Side-chain replacements in a nanobody designed against FliT

The target was the flagellar protein FliT of Laribacter hongkongensis: MAMSEPVHELHSVLRQLEAWLNSSGEDVSQLEAALTRYSEQAALLADLLEQDSVPADQLSGLAELHQRVFALMQSRHADLAHQLSSERQVTRIQRAYGG

The starting nanobody (numbered sequentially, not by an antibody scheme): QVQLQESGGGLEQPGGSLRLSCATSGVDFDVLTIGWYRQAPGKQRELVATFLSEFYIRYADFVEGRFTISRDNAKNTVYLQMNGLRPEDTAVYYCHAIFLDEEENKIVRYWGQGTQVTVSS

Folding the sequences together gives this model.
């Protein structure tokens, strides 16, 4: 069966984020757009997970990709907080990493 | 064996605060979601707040900015800071997690035993 739309979109945006994080990372508007797109698709995936509507085999590569992007973001945490202009996006990153 | 252990419930007055904790142990799986649900007497269990992985947080509309979910990865613990408590918040609060078991290629779900929050008018 075809991959669920949020799973496909999350692969795409996470690879976009990974590429941005591995580059010089100068275009903040690209980062902001990618984080917004991520949030939208993550909400849809969360709904599908709560409904038990996603086959496990579709999630395997996604979890690994999440872990890689998370590690890259942690290494750039201070720079990312400074570079982001959106209060919503900064708040989400700070809440996810904050104790 | 995966275990989810809630704590921090209790009795409060309206406008008060509580902090719930969910300690996780025995986790060899990838976390897909982890967060909080609640169930009041005679009502269905409902989402309060959840993480999807490390990047996304969802809150139920009734939270209205009063609750904040957070995590401490060093302690494998997820928290729910509850402020501005109302009698309507009275419920058993459950920690819930969805994991991906990649070795068995399956999604597995765990619930904690729950912690009672009571807000008396």
């Amino acid at each position: 069966m075809a991959m669920s739309e949020p799973v496909h979109e999350l692969h795409s945006v996470l690879r976009q984020l990974e590429a941005w994080l591995n580059s010089s990372g100068e275009d903040v508007s690209q980062l902001e757009a990618a984080l917004t797109r991520y949030s939208e698709q993550a909400a849809l995936l969360a709904d599908l997970l709560e409904q038990d509507s996603v086959p496990a085999d579709q999630l395997s590569g996604l979890a690994e990709l999440h872990q890689r992007v998370f590690a890259l973001m942690q290494s750039r945490h201070a720079d990312l907080a400074h570079q982001l202009s959106s209060e919503r996006q900064v708040t989400r990153i700070q809440r996810a990493y904050g104790g | 064996q995966v275990q989810l252990q809630e704590s921090g419930g209790g009795l409060e007055q309206p406008g008060g605060s509580l902090r719930l904790s969910c300690a996780t142990s025995g986790v060899d799986f990838d976390v897909l979601t982890i967060g909080w649900y609640r169930q009041a007497p005679g009502k269905q269990r409902e989402l309060v707040a959840t993480f999807l992985s490390e990047f996304y947080i969802r809150y139920a509309d009734f939270v209205e900015g009063r609750f904040t979910i957070s995590r401490d990865n060093a302690k494998n613990t997820v928290y729910l800071q509850m402020n501005g408590l109302r009698p309507e918040d009275t419920a058993v609060y459950y920690c819930h997690a969805i994991f991906l078991d990649e070795e068995e290629n399956k999604i597995v779900r765990y619930w904690g035993q729950g912690t009672q929050v009571t807000v008396s008018s």

All structures and outcomes were computed, with none measured by experiment.

Trial 1. The binder received tryptophan in place of Asp30 (CDR1), phenylalanine in place of Glu54 and leucine in place of Phe55 (both CDR2). On the target, Asp30 had touched Ala63 and Gln67, Glu54 Phe70, and Phe55 Tyr38, His66, Val69, Phe70 and Met73. The combination was predicted to be advantageous and was kept. Phe54 took over that largely nonpolar patch and reached Leu14 and Tyr97, probably suiting it better than a carboxylate. Leu55 gained target Arg92 and Ile93, while Trp30 rested on Ala63.

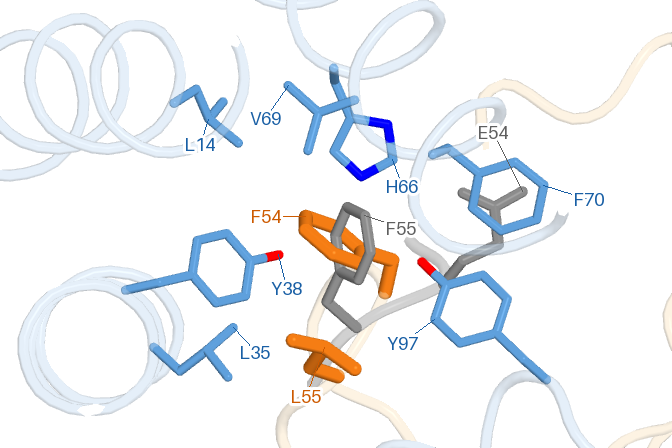
Phe54 and Leu55 near target Tyr38, His66 and Phe70, with old side chains gray, new ones orange and target residues blue. Only one of the repeated predictions is pictured each time, with dashes for its possible hydrogen bonds; a bond that most other predictions lack is treated as absent in the text.

Trial 2. Aspartate in place of Trp30 and glutamate in place of Phe54 accompanied phenylalanine in place of Tyr56 (CDR2), which had touched target Ser39 and Ala43. This variant scored below the best design so far. The binder docked differently, with Asp30 at target Gln67, Glu54 at His77 and Phe56 near Leu35, perhaps for want of an aromatic anchor.

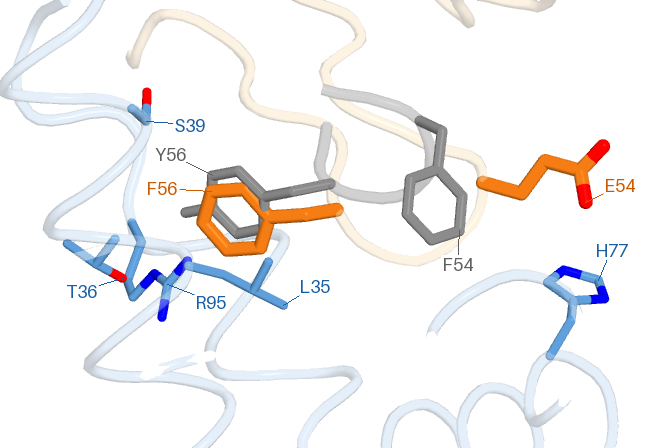
Glu54 and Phe56 with target Leu35, Ser39 and His77, the old binder laid onto the new pose.

Trial 3. Phenylalanine in place of Tyr56 was tested alone, beside target Ser39 and Ala43. It was predicted to bind worse. The ring kept both contacts, suggesting a role for the hydroxyl that the contacts did not reveal.

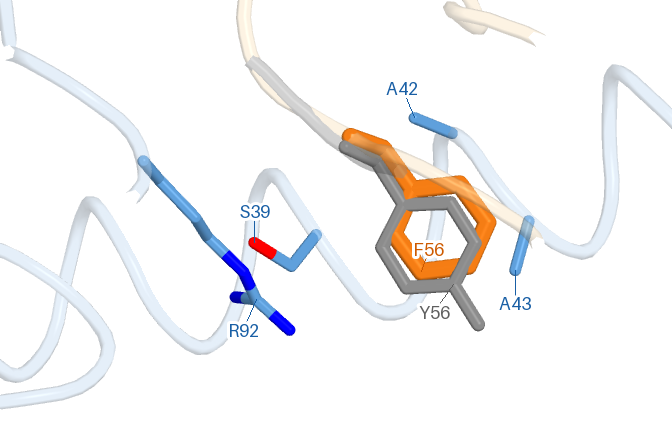
Phenylalanine in place of Tyr56, near target Ser39 and Ala43.

Trial 4. Histidine was put in place of Arg109 (CDR3), which had formed a salt bridge with target Asp52 and a hydrogen bond to the Leu49 backbone. The replacement was predicted to be tolerated, without gain, and was not kept. His109 only grazed Asp52, so those bonds seemed dispensable.

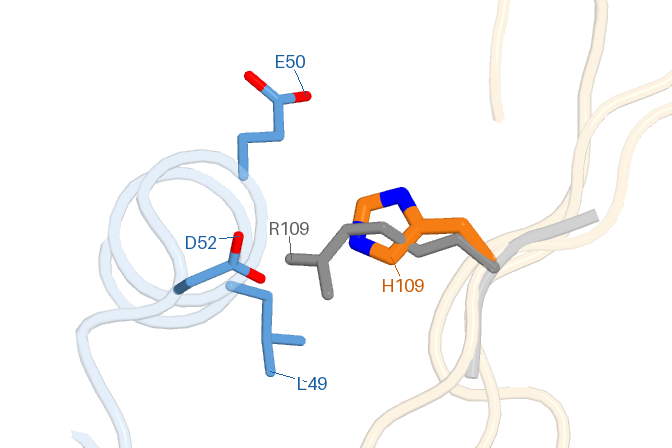
Histidine in place of Arg109, near target Leu49 and Asp52.

Trial 5. Glutamate in place of Phe54 alone removed the ring from the target patch around Tyr38, Val69 and Met73. The result was a poorer predicted binder. Glu54 touched only Phe70, and neighbouring Ser53 lost its hydrogen bonds to the target, supporting a role for Phe54 as a hydrophobic anchor.

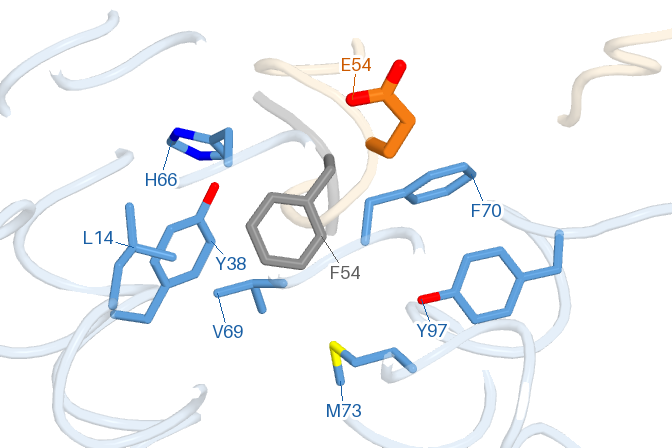
Glutamate in place of Phe54, among target Tyr38, Val69, Phe70 and Met73.

Trial 6. Threonine was introduced in place of Asp28 (CDR1), which had no consistent target contact. The variant scored above the best design so far and succeeded it. Thr28 also stayed clear, but binder Leu32 gained target Leu59, possibly through an adjustment of the loop.

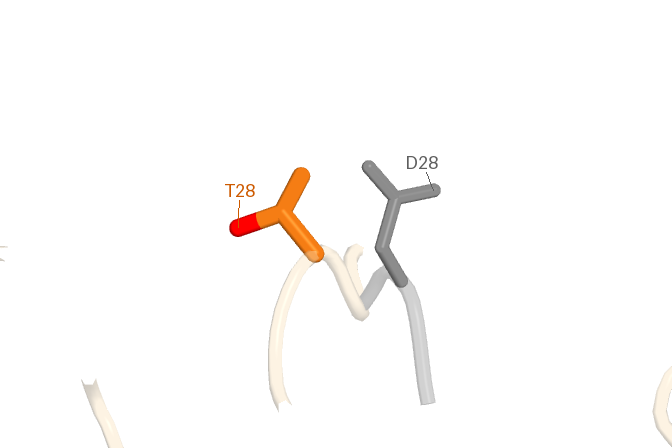
Threonine in place of Asp28, with no target residue close enough to draw.

Trial 7. Glycine in place of Ser53 (CDR2) joined leucine in place of Phe99 and aspartate in place of Asn105 (both CDR3). Ser53 had hydrogen-bonded to target Tyr38 and His66, and Asn105 to Ser60; Phe99 lacked a regular partner. The set was predicted to bind better and was carried forward. Asp105 kept the bond and touched target Asp57, binder Leu52 gained a backbone hydrogen bond to Tyr38, and Phe54 reached Leu17. Glycine may have let CDR2 settle closer, although its contribution was not isolated.

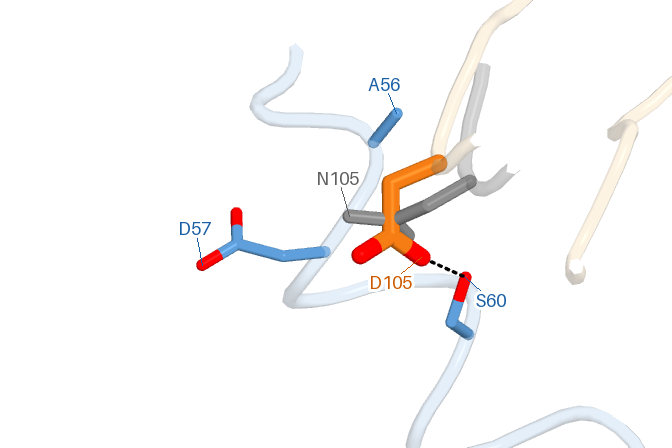
Aspartate in place of Asn105, near target Asp57 and Ser60.

Trial 8. The replacements were leucine in place of Tyr56, tyrosine in place of Arg58 (CDR2) and phenylalanine in place of Arg109. Tyr56 had covered target Ser39, Ala42 and Ala43, while the arginines had paired with Asp47 and Asp52, respectively. Together they were predicted to be severely damaging. No reliable complex emerged; losing the ring and the salt bridges at once may have been responsible.

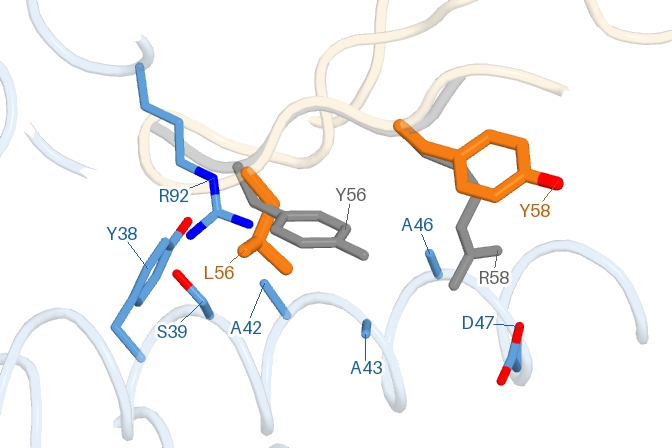
Leu56 and Tyr58 laid onto the earlier pose, near target Ala43 and Asp47.

Trial 9. Leucine in place of Trp30, glutamate in place of Tyr56 and tyrosine in place of Arg109 were combined. Trp30 had by then spanned target Leu59, Leu62, Ala63 and His66; the other two had contacts as in trial 8. The design scored far below the best design so far. Its placement was uncertain, perhaps because of reduced packing and a charge facing the target's alanines.

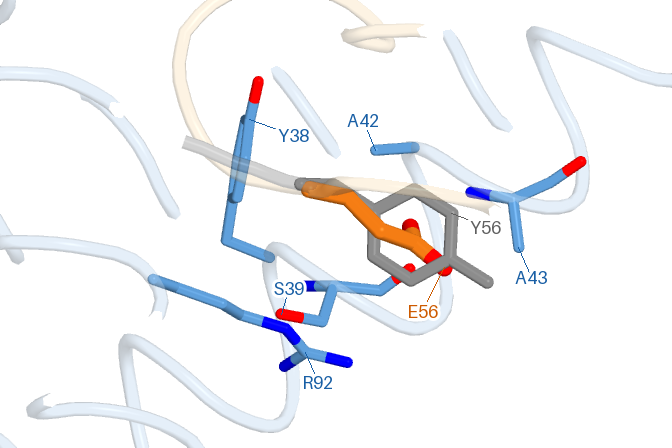
Glu56 laid onto the earlier pose, near target Ser39, Ala42 and Ala43.

Trial 10. The binder took proline in place of Leu32 (CDR1), valine in place of Arg58 and isoleucine in place of Leu100 (CDR3). Leu32 had touched target Leu49 and Leu59, Arg58 Ala43 and Asp47, and Leu100 Ala56, Leu59 and Ser60. Predicted binding was much worse. No dependable binding mode was found, and proline may have distorted CDR1, though any of the three could have contributed.

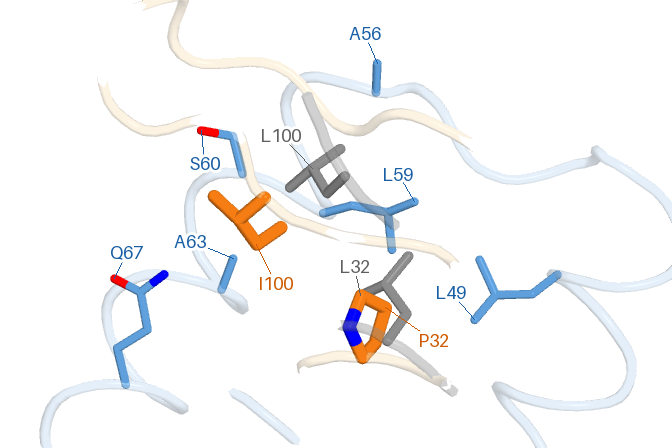
Pro32 and Ile100 with target Leu49, Ala56 and Leu59.

Trial 11. Glutamate was put in place of Lys106 (CDR3), which had only brushed target Ala56. This gave a better predicted binder, which was retained. Glu106 remained just as peripheral, while Phe54 gained target Leu35. The local contacts did not explain the improvement.

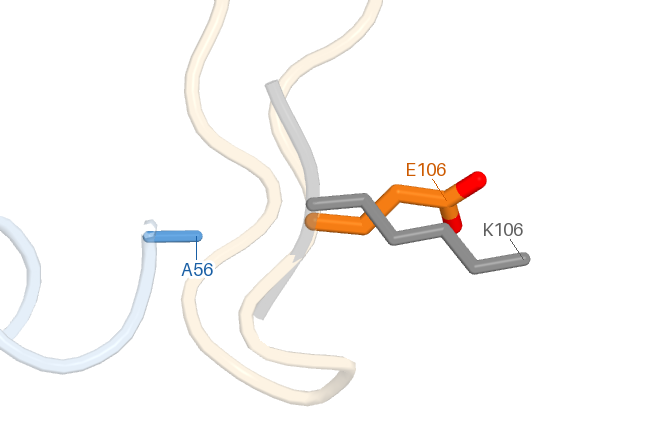
Glutamate in place of Lys106, near target Ala56.

Trial 12. Phenylalanine was tried in place of Leu52 (CDR2), whose side chain had lain against target Ala42, Leu45 and Ala46. It scored about level with the best design so far and was not adopted. The ring added target Leu49, a gain possibly offset by losing the backbone bond to Tyr38 and the contact of Trp30 with Leu59.

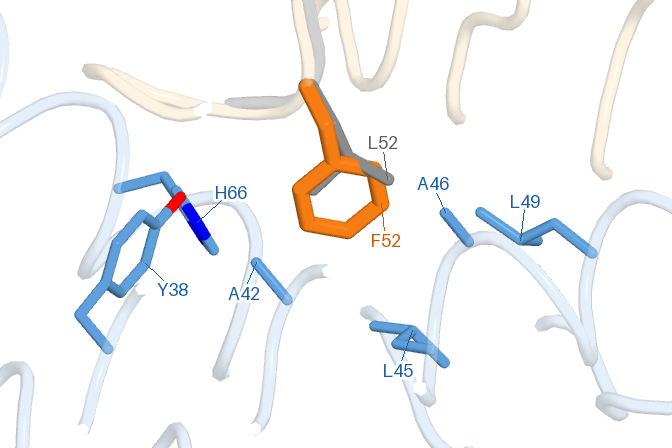
Phenylalanine in place of Leu52, near target Ala42, Leu45 and Leu49.

Trial 13. Valine in place of Phe29 and isoleucine in place of Val31 (both CDR1) came with threonine in place of Ile107 (CDR3). Of the old residues, only Ile107 had consistently touched the target, at Ala56. The combination was predicted to be damaging. Thr107 made only glancing contacts, Trp30 lost target Leu59 and Phe54 lost Leu35, suggesting looser packing.

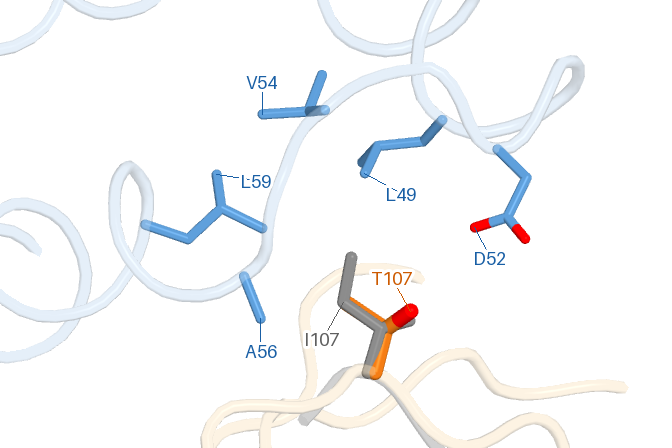
Threonine in place of Ile107, near target Asp52, Ala56 and Leu59.

Trial 14. Threonine in place of Ile107, beside target Ala56, was next tested alone. It was predicted to bind far worse. Thr107 scarcely reached Ala56 and Leu59, and Trp30 lost target Leu59, Leu62 and its hydrogen bond to His66. The smaller side chain may have shifted the binder, an effect that the CDR1 replacements in trial 13 apparently softened.

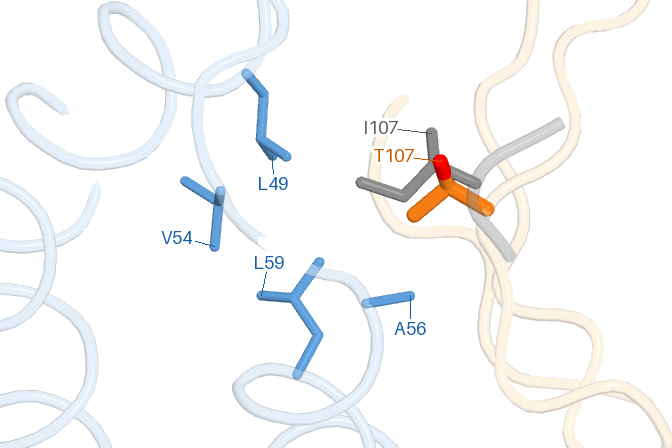
Threonine in place of Ile107, near target Ala56 and Leu59.

Trial 15. Valine in place of Ile107 put a shorter nonpolar group by target Ala56. The variant scored far below the best design so far. Val107 still touched Ala56, yet Trp30 lost the same contacts as in trial 14. Size therefore seemed to matter here, beyond simple hydrophobicity.

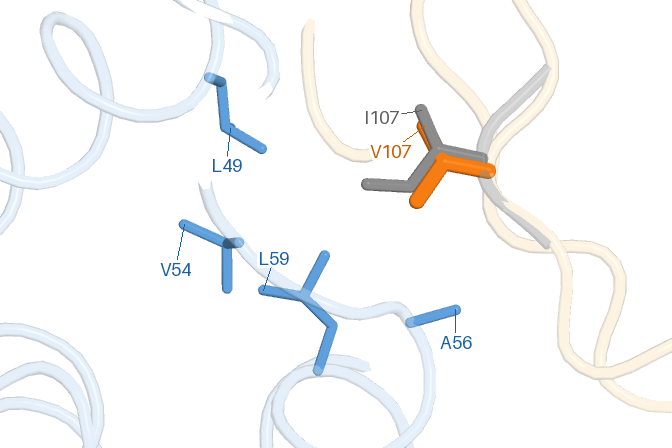
Valine in place of Ile107, near target Ala56 and Leu59.

Trial 16. CDR2 received tyrosine in place of Phe51, asparagine in place of Gly53 and arginine in place of Tyr56. Phe51 had rested on target Arg95 and Ala96, Gly53 had skimmed Tyr38 and His66, and Tyr56 had covered Ser39, Ala42 and Ala43. This was a much poorer predicted binder. It could not be placed with confidence, perhaps reflecting crowding at position 53 or the loss of Tyr56.

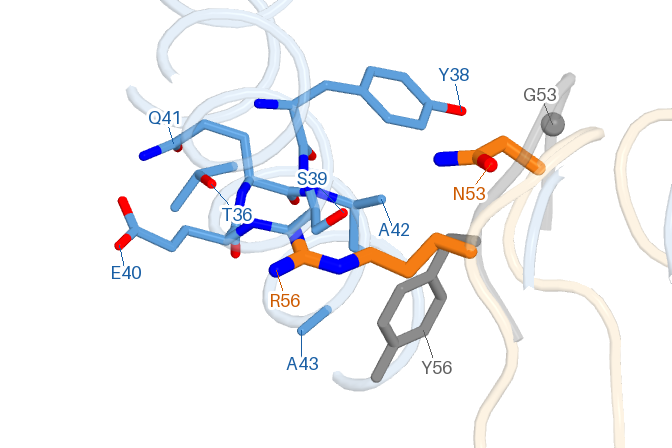
Asn53 and Arg56 laid onto the earlier pose, near target Tyr38, Ser39 and Ala43.

Trial 17. Phenylalanine in place of Tyr56, asparagine in place of Asp105 and valine in place of Ile107 altered residues that had touched target Ser39, Ala42 and Ala43, Asp57 and Ser60, and Ala56, respectively. The set was predicted to be strongly damaging. Phe56 lost Ser39, Asn105 lost the Ser60 hydrogen bond, and binder Glu102 approached the like-charged target Glu64. Val107 alone might have sufficed, given trial 15.

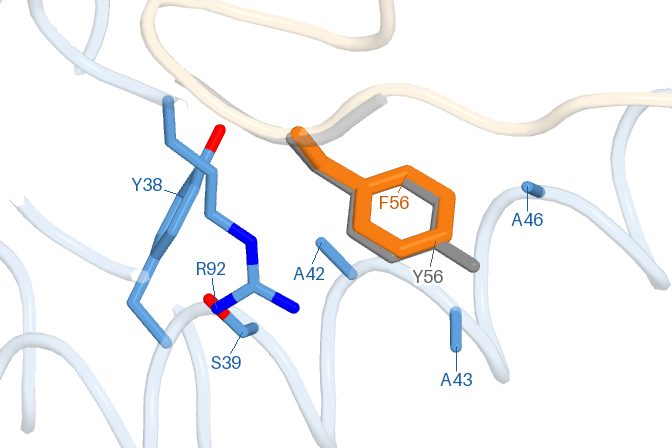
Phenylalanine in place of Tyr56, near target Ser39, Ala42 and Ala43.

The best design overall combined trials 1, 6, 7 and 11, had a confidently modelled interface and was predicted to bind far better than the start: QVQLQESGGGLEQPGGSLRLSCATSGVTFWVLTIGWYRQAPGKQRELVATFLGFLYIRYADFVEGRFTISRDNAKNTVYLQMNGLRPEDTAVYYCHAILLDEEEDEIVRYWGQGTQVTVSS

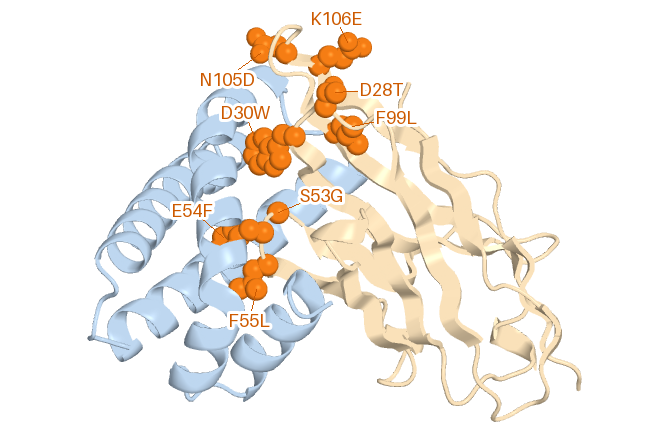
The final complex, with the target pale blue, the binder pale orange and side chains differing from the start as orange spheres.

The predictions favored a largely nonpolar grip on the FliT helices. Binder Phe54 filled the patch around target Tyr38, Val69, Phe70 and Met73, while Trp30, Leu32, Leu100 and Ile107 covered the surface around Leu49, Ala56, Leu59 and Ala63. Tyrosine was preferred at binder position 56, and leucine or phenylalanine suited position 52. Arg58 paired with target Asp47 and Glu50, although it was never replaced alone, whereas the salt bridge of Arg109 appeared optional. Thr28 and Glu106 helped with little or no direct contact, and Gly53, Leu99 and Asp105 helped as a group. The predictions argued against glutamate at position 54, removing the Tyr56 hydroxyl and shortening Ile107.